An arginine on a strand of FlbT, a flagellar biosynthesis repressor from Pseudomonadota, lay right where a 78-residue minibinder paired with it backbone to backbone. All the structures and binding effects described here were inferred by computation, and none was observed in an experiment.

Target sequence: MSALILELKQGESMILNGAVIRFKTRTRLELNTQARFLFGKQILPEEEAITPAQKIYYAVQQAYIGDDATRPEALVTARALIAAQRDAAGPTLRGHLEHLLSILADNAGFEALKLARQLIRDEAAIP

Starting binder: QSLSEALRRRYPVIDIEVSGDKARISELSPNGEVLRSQTLSSSDPPNVVFRAGGLRFYFRDGIVHVYDASDAAFPRLQ

Predicted complex (target, then binder):
Amino acid sequence: MSALILELKQGESMILNGAVIRFKTRTRLELNTQARFLFGKQILPEEEAITPAQKIYYAVQQAYIGDDATRPEALVTARALIAAQRDAAGPTLRGHLEHLLSILADNAGFEALKLARQLIRDEAAIP
Amino acid sequence: QSLSEALRRRYPVIDIEVSGDKARISELSPNGEVLRSQTLSSSDPPNVVFRAGGLRFYFRDGIVHVYDASDAAFPRLQ
């Protein structure tokens, strides 16, 4: 219902509904709040997806903001990666991964991406 | 800070450049060359729009407006 007005700095990028927008100048942008979008710092480039948690995040990301051809394949990949990590995990991590699998049953939403981000943070905190 | 070339190859890329009362919006090829562009003016009527990547763009009152011109192209994922 209400429009979302964003202010983007020169050089920022976003992915919006399957398109990349690059802002060559400071730009005020109004967009439909039902749009699927991510800002630059939320986007994990494929070449930066190195650790198991990062690979899960990347697959969930593609399942969320990808185009019609990409999203189903990415969802399959995400679920396979999560299942593999779950099978090797101790009880606490296993529970978190099973929860992530349950919310990825049919599609990927922003909630799933937030949980995948937490996996990255948890992975980075291990001494 | 900018997206990688790999992302450019996977998605339509749209550049937005605002200067005063004008906004130039460009669709790029995978090689980074401009395929199409249009300069929108804040004085243009609302039906003067640029379409790229399944999106519709217009410029008014210093704001670039982005809408999905065909929401049916984004099926409910349920």

That arginine was FlbT's R22, which formed a salt bridge with the binder's D15. The binder's first strand ran along target residues V20 to K24, its sixth strand paired with target R28 and E30, and its N-terminal region rested against target I43. Every change below refers to a binder position, and each variant was built on and compared with the working design, meaning the best one up to that point.

S4P+A6S+P12T was predicted to improve binding. In the N-terminal loop, P4 gained packing on FlbT's P45, while S6 in the first helix hydrogen-bonded to target E46 and E47. On the first strand, T12 added a backbone hydrogen bond to target G18, plausibly because threonine has the backbone NH that proline lacks. Any of the three could have contributed, and together they became the working design.

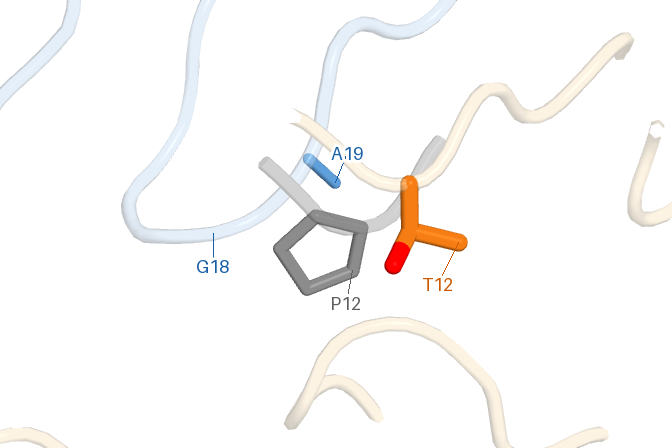
P12T beside target G18 and A19, with the old side chain in gray, the new one in orange and target residues in blue. These views use one predicted model apiece and draw its polar contacts as dashes; the text counts only contacts that most of the models share.

With I16V, predicted affinity was much higher. This first-strand position kept its packing on target I21 and F23 and its backbone bonds to R22 and K24. Nearby, the binder's T12 and V13 gained contact with target A19 and R22, respectively. The contacts hardly explain so large a gain, though losing a methyl group may have let the strands sit together more comfortably. V16 was carried forward.

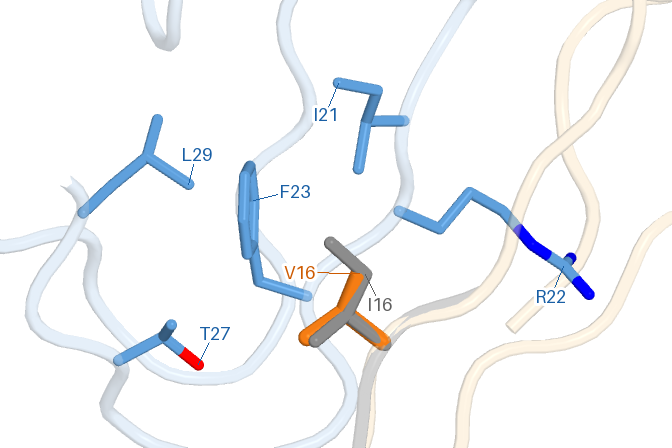
I16V among target I21, R22, F23, T27 and L29.

Q1L+R10F+G62A+V66L was predicted to impair binding severely. Positions 1 and 62 remained at the fringe, F10 packed on target E46, and L66 on the sixth strand reached target L16. However, the binder's V16 lost contact with target I21. The larger leucine may have crowded the hydrophobic interface, but its effect was not isolated.

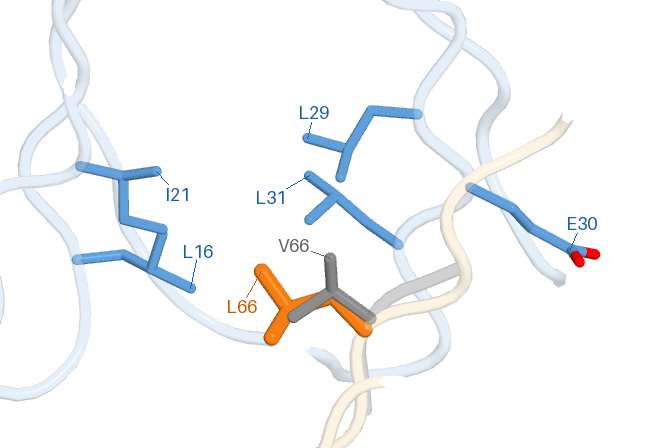
V66L with target L16, I21, L29, E30 and L31.

V13F on its own gave much lower predicted affinity. Valine had touched both V20 and R22 of FlbT, whereas phenylalanine touched only V20. The binder's E5 and S6 also lost backbone bonds to target E47, suggesting that a ring on this part of the strand displaced the neighboring helix.

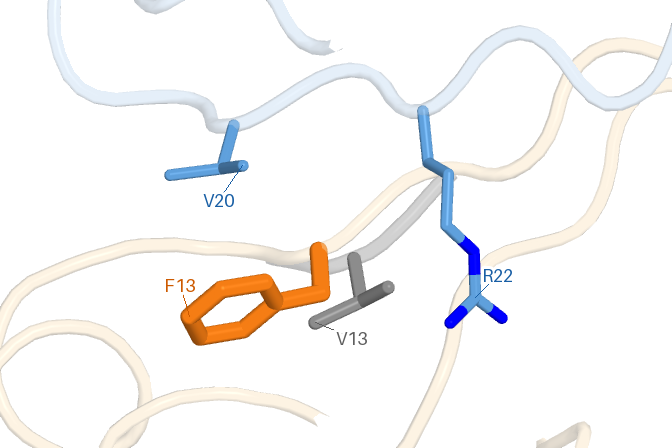
V13F next to target V20 and R22.

For L7R+F57E+F74L, the prediction was a large loss of affinity. L7 in the first helix had packed on target I43, F57 in the fifth strand on I21, and F74 in the second helix on N32. All three contacts disappeared and the binder shifted on the target. Charged side chains were probably poor partners for the two isoleucines.

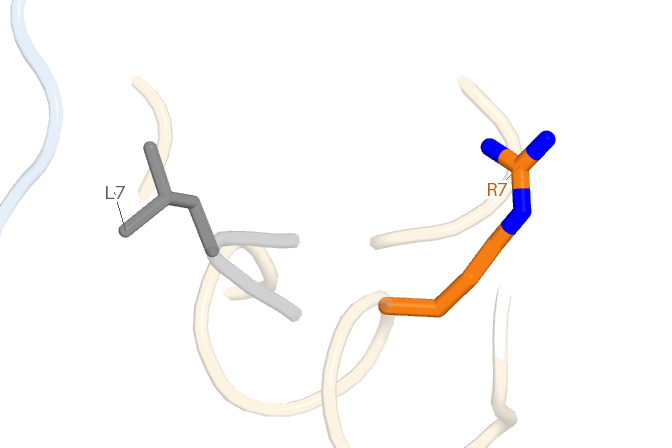
L7R, with the old binder laid onto the new pose and no target residue near enough to draw.

Predicted binding also fell sharply with Y11F+V13L+V16I+V18T. F11 kept the tyrosine's packing partners, and T18 added hydrogen bonds to target T25 and R26. L13 lost contact with target R22, while I16 undid the earlier beneficial change. Extra bulk at 13 and 16 is a reasonable suspect, given the single changes at those positions.

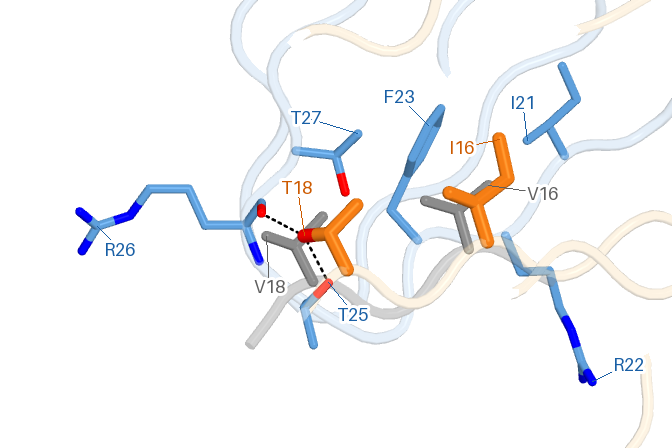
V16I and V18T along target I21, R22, F23, T25, R26 and T27.

E5V+R10F+V16F was predicted to impair binding. In the helix, V5 removed a like-charge pairing with target E47, and F10 only grazed the surface. F16 reached target L29, but the binder's F57 lost its packing on target I21. The new ring may have gained one contact at the expense of another.

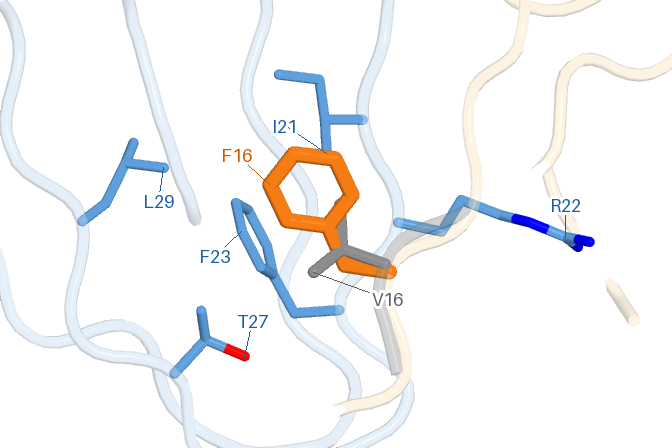
V16F amid target I21, R22, F23, T27 and L29.

Predicted affinity was far lower for P4S+S6A+I25F+F74L. The two reversions removed P4's packing on target P45 and S6's hydrogen bonds to target E46 and E47. L74 gave up the contact with target N32, and position 25 had no steady contact before or after. This fitted a useful role for P4 and S6, without separating them from the other changes.

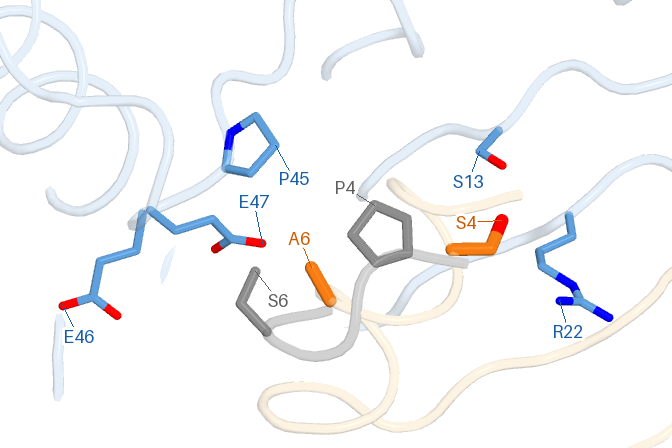
S6A and P4S near target S13, R22, P45, E46 and E47.

The single change Y11Q was predicted to weaken binding greatly. From the loop before the first strand, tyrosine had covered FlbT's I15, G18, A19 and V20. Glutamine retained only V20, and the binder's N-terminus moved toward target K55 and Y58. This largely nonpolar patch appeared to need the broad face of a ring.

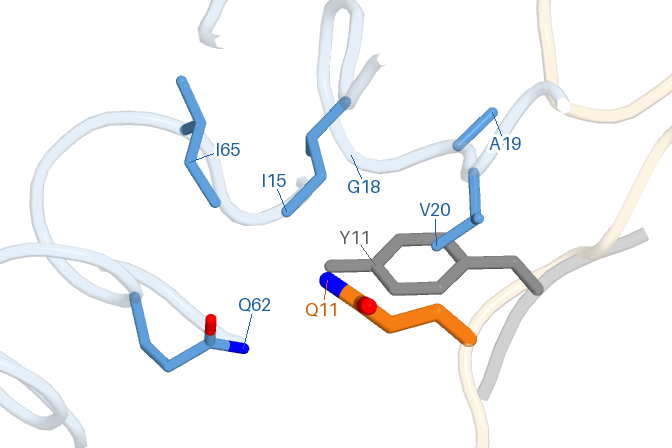
Y11Q with target I15, G18, A19, V20, Q62 and I65.

L3I+E5R+V13H brought a steep drop in predicted affinity. I3 and H13 both kept target V20 but lost R22. Although an arginine might seem a good partner for target E47, R5 scarcely reached it, and the binder's E5 and S6 hydrogen bonds to that residue were gone. Charge complementarity on paper did not produce a salt bridge.

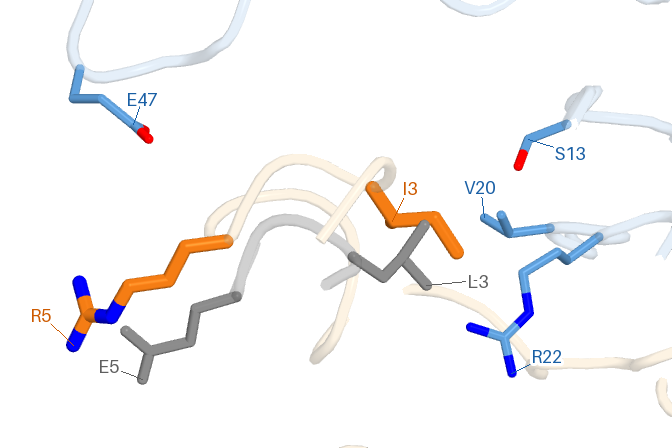
L3I and E5R near target S13, V20, R22 and E47.

V13D+I14V+E17D+V64A was predicted to impair binding substantially. V14 and D17 preserved their predecessors' contacts, but D13 made little contact even with target V20. On the sixth strand, A64 kept its backbone bonds while losing packing on target T27 and L29. Strand pairing apparently could not compensate for the missing nonpolar contacts.

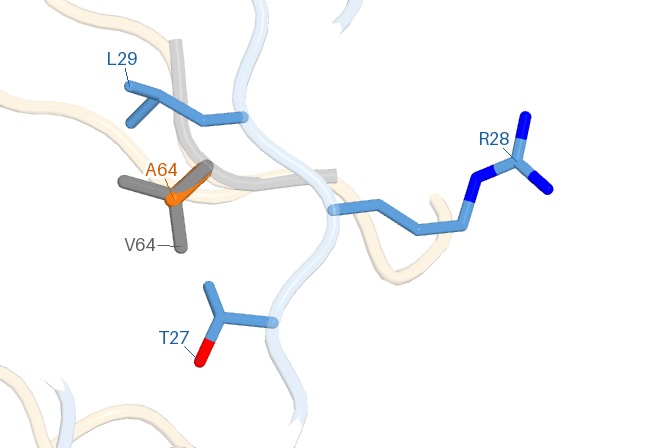
V64A opposite target T27, R28 and L29.

With P4A+Y11G+D71S, predicted affinity was much lower. A4 no longer packed on target P45, G11 left the tyrosine's whole patch, and S71, in a late loop, lost a hydrogen bond to the backbone of target Q34. In light of Y11Q, removing the ring could well have accounted for much of the loss.

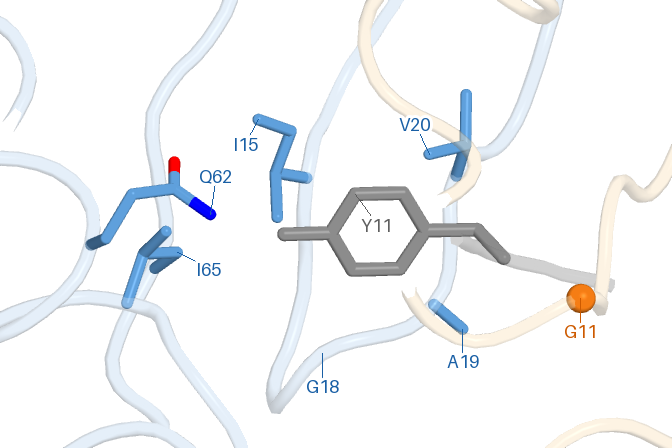
Y11G with target I15, G18, A19, V20, Q62 and I65.

D15E+G53Y+V66R lowered predicted affinity. E15 maintained the salt bridge to target R22, and the loop residue Y53 merely brushed target N17. R66 gained contact with target L16 but lost packing on L29 and a backbone bond to N32. A long, charged side chain probably fitted poorly among these leucines.

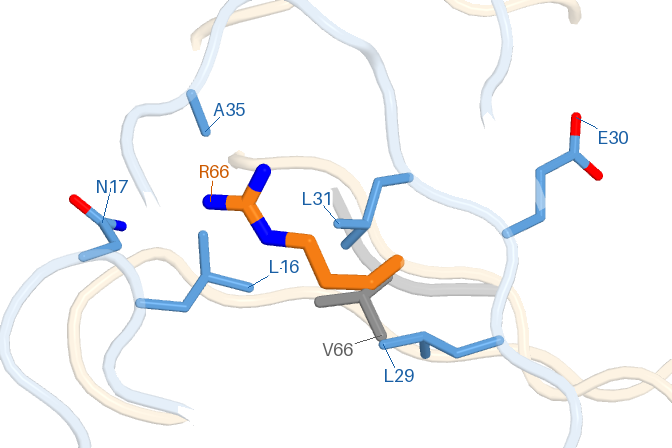
V66R with target L16, N17, L29, E30, L31 and A35.

Y11E+T12V+E17A+L55A was predicted to impair binding heavily. E11 had no lasting contact, and V12 lost the backbone bond to target G18. A17 largely let go of target K24, while A55 on the fifth strand lost target L16 and N17. With so much removed at once, no one change could be blamed.

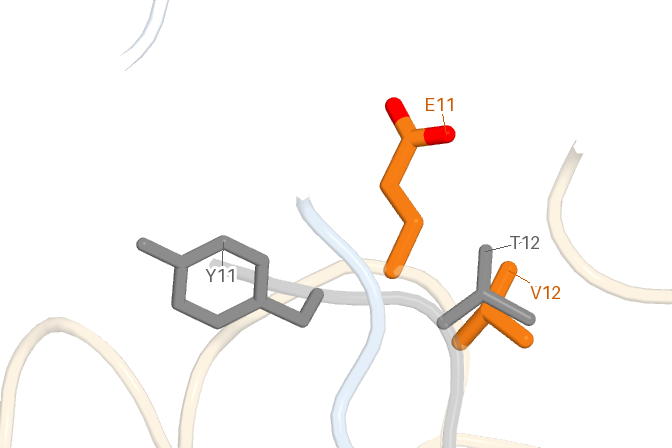
Y11E and T12V, with the old binder laid onto the new pose and no target residue within drawing range.

H65N left predicted affinity about the same. Asparagine still packed on target E30 but lacked histidine's hydrogen bond to it, so that sixth-strand bond seemed to contribute little. The working design kept H65.

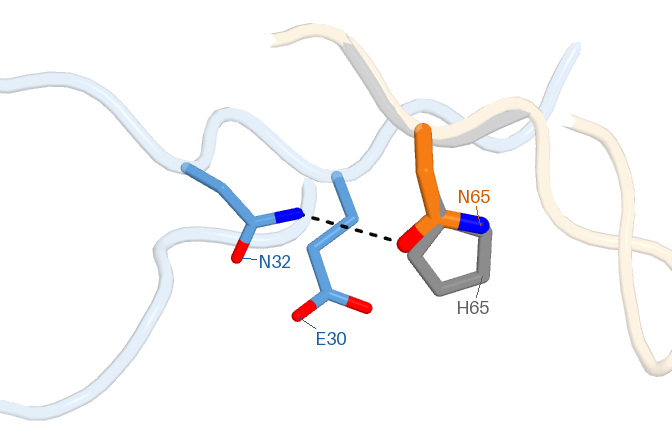
H65N beside target E30 and N32.

S2P+D15Y+V18T+G62R was predicted to improve binding and was carried forward. P2 and R62, both in loops, only skimmed the target. Y15 gave up the salt bridge to target R22 but still packed on R22 and K24, whose long side chains can suit an aromatic ring. T18 kept its backbone bond to target T25 and added hydrogen bonds to T25 and the R26 backbone. Those are a plausible source of the gain, although V18T had also appeared in a much poorer combination and was never tried alone.

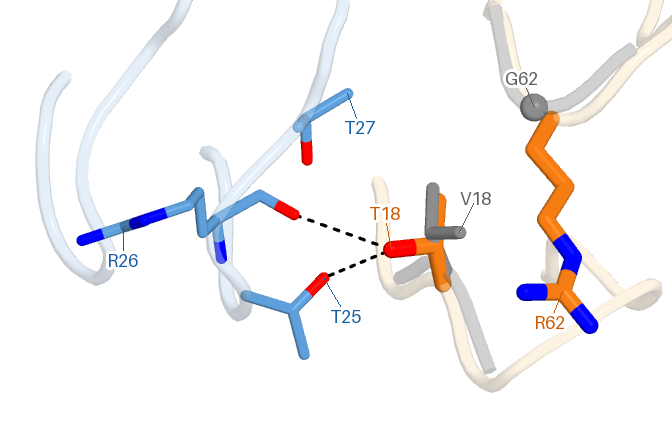
V18T and G62R near target T25, R26 and T27.

The best design overall therefore carried S2P+S4P+A6S+P12T+D15Y+I16V+V18T+G62R. Its predicted affinity was far higher than that of the starting binder, and its interface was modelled with confidence.

Final binder: QPLPESLRRRYTVIYVETSGDKARISELSPNGEVLRSQTLSSSDPPNVVFRAGGLRFYFRDRIVHVYDASDAAFPRLQ

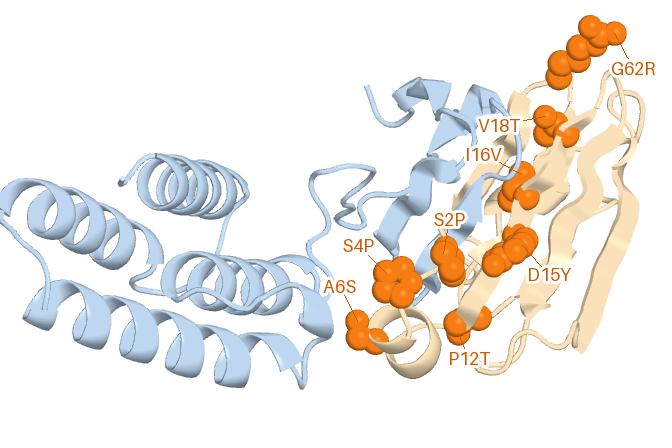
The final complex, with FlbT in pale blue, the binder in pale orange and side chains that differ from the start as orange spheres.

Taken together, the predictions favored two paired binder strands, one along FlbT's G18 to T25 and one along its R28 to N32, with compact nonpolar side chains at the interface. The clearest evidence was for valine at binder positions 13 and 16 and for Y11 over the target's I15 and V20. Combined changes also supported keeping L7, L55, F57, V64 and V66 against the target's hydrophobic residues.

Around that core, the favored designs had proline at binder position 4 against target P45, and small hydroxyl-bearing residues at 6, 12 and 18. Neither the salt bridge to target R22 nor H65's hydrogen bond appeared essential. The predictions argued against enlarging positions 13, 16 or 66, replacing the ring at 11 with a polar residue or glycine, and shrinking or adding charge to the side chains that cover FlbT's nonpolar surface.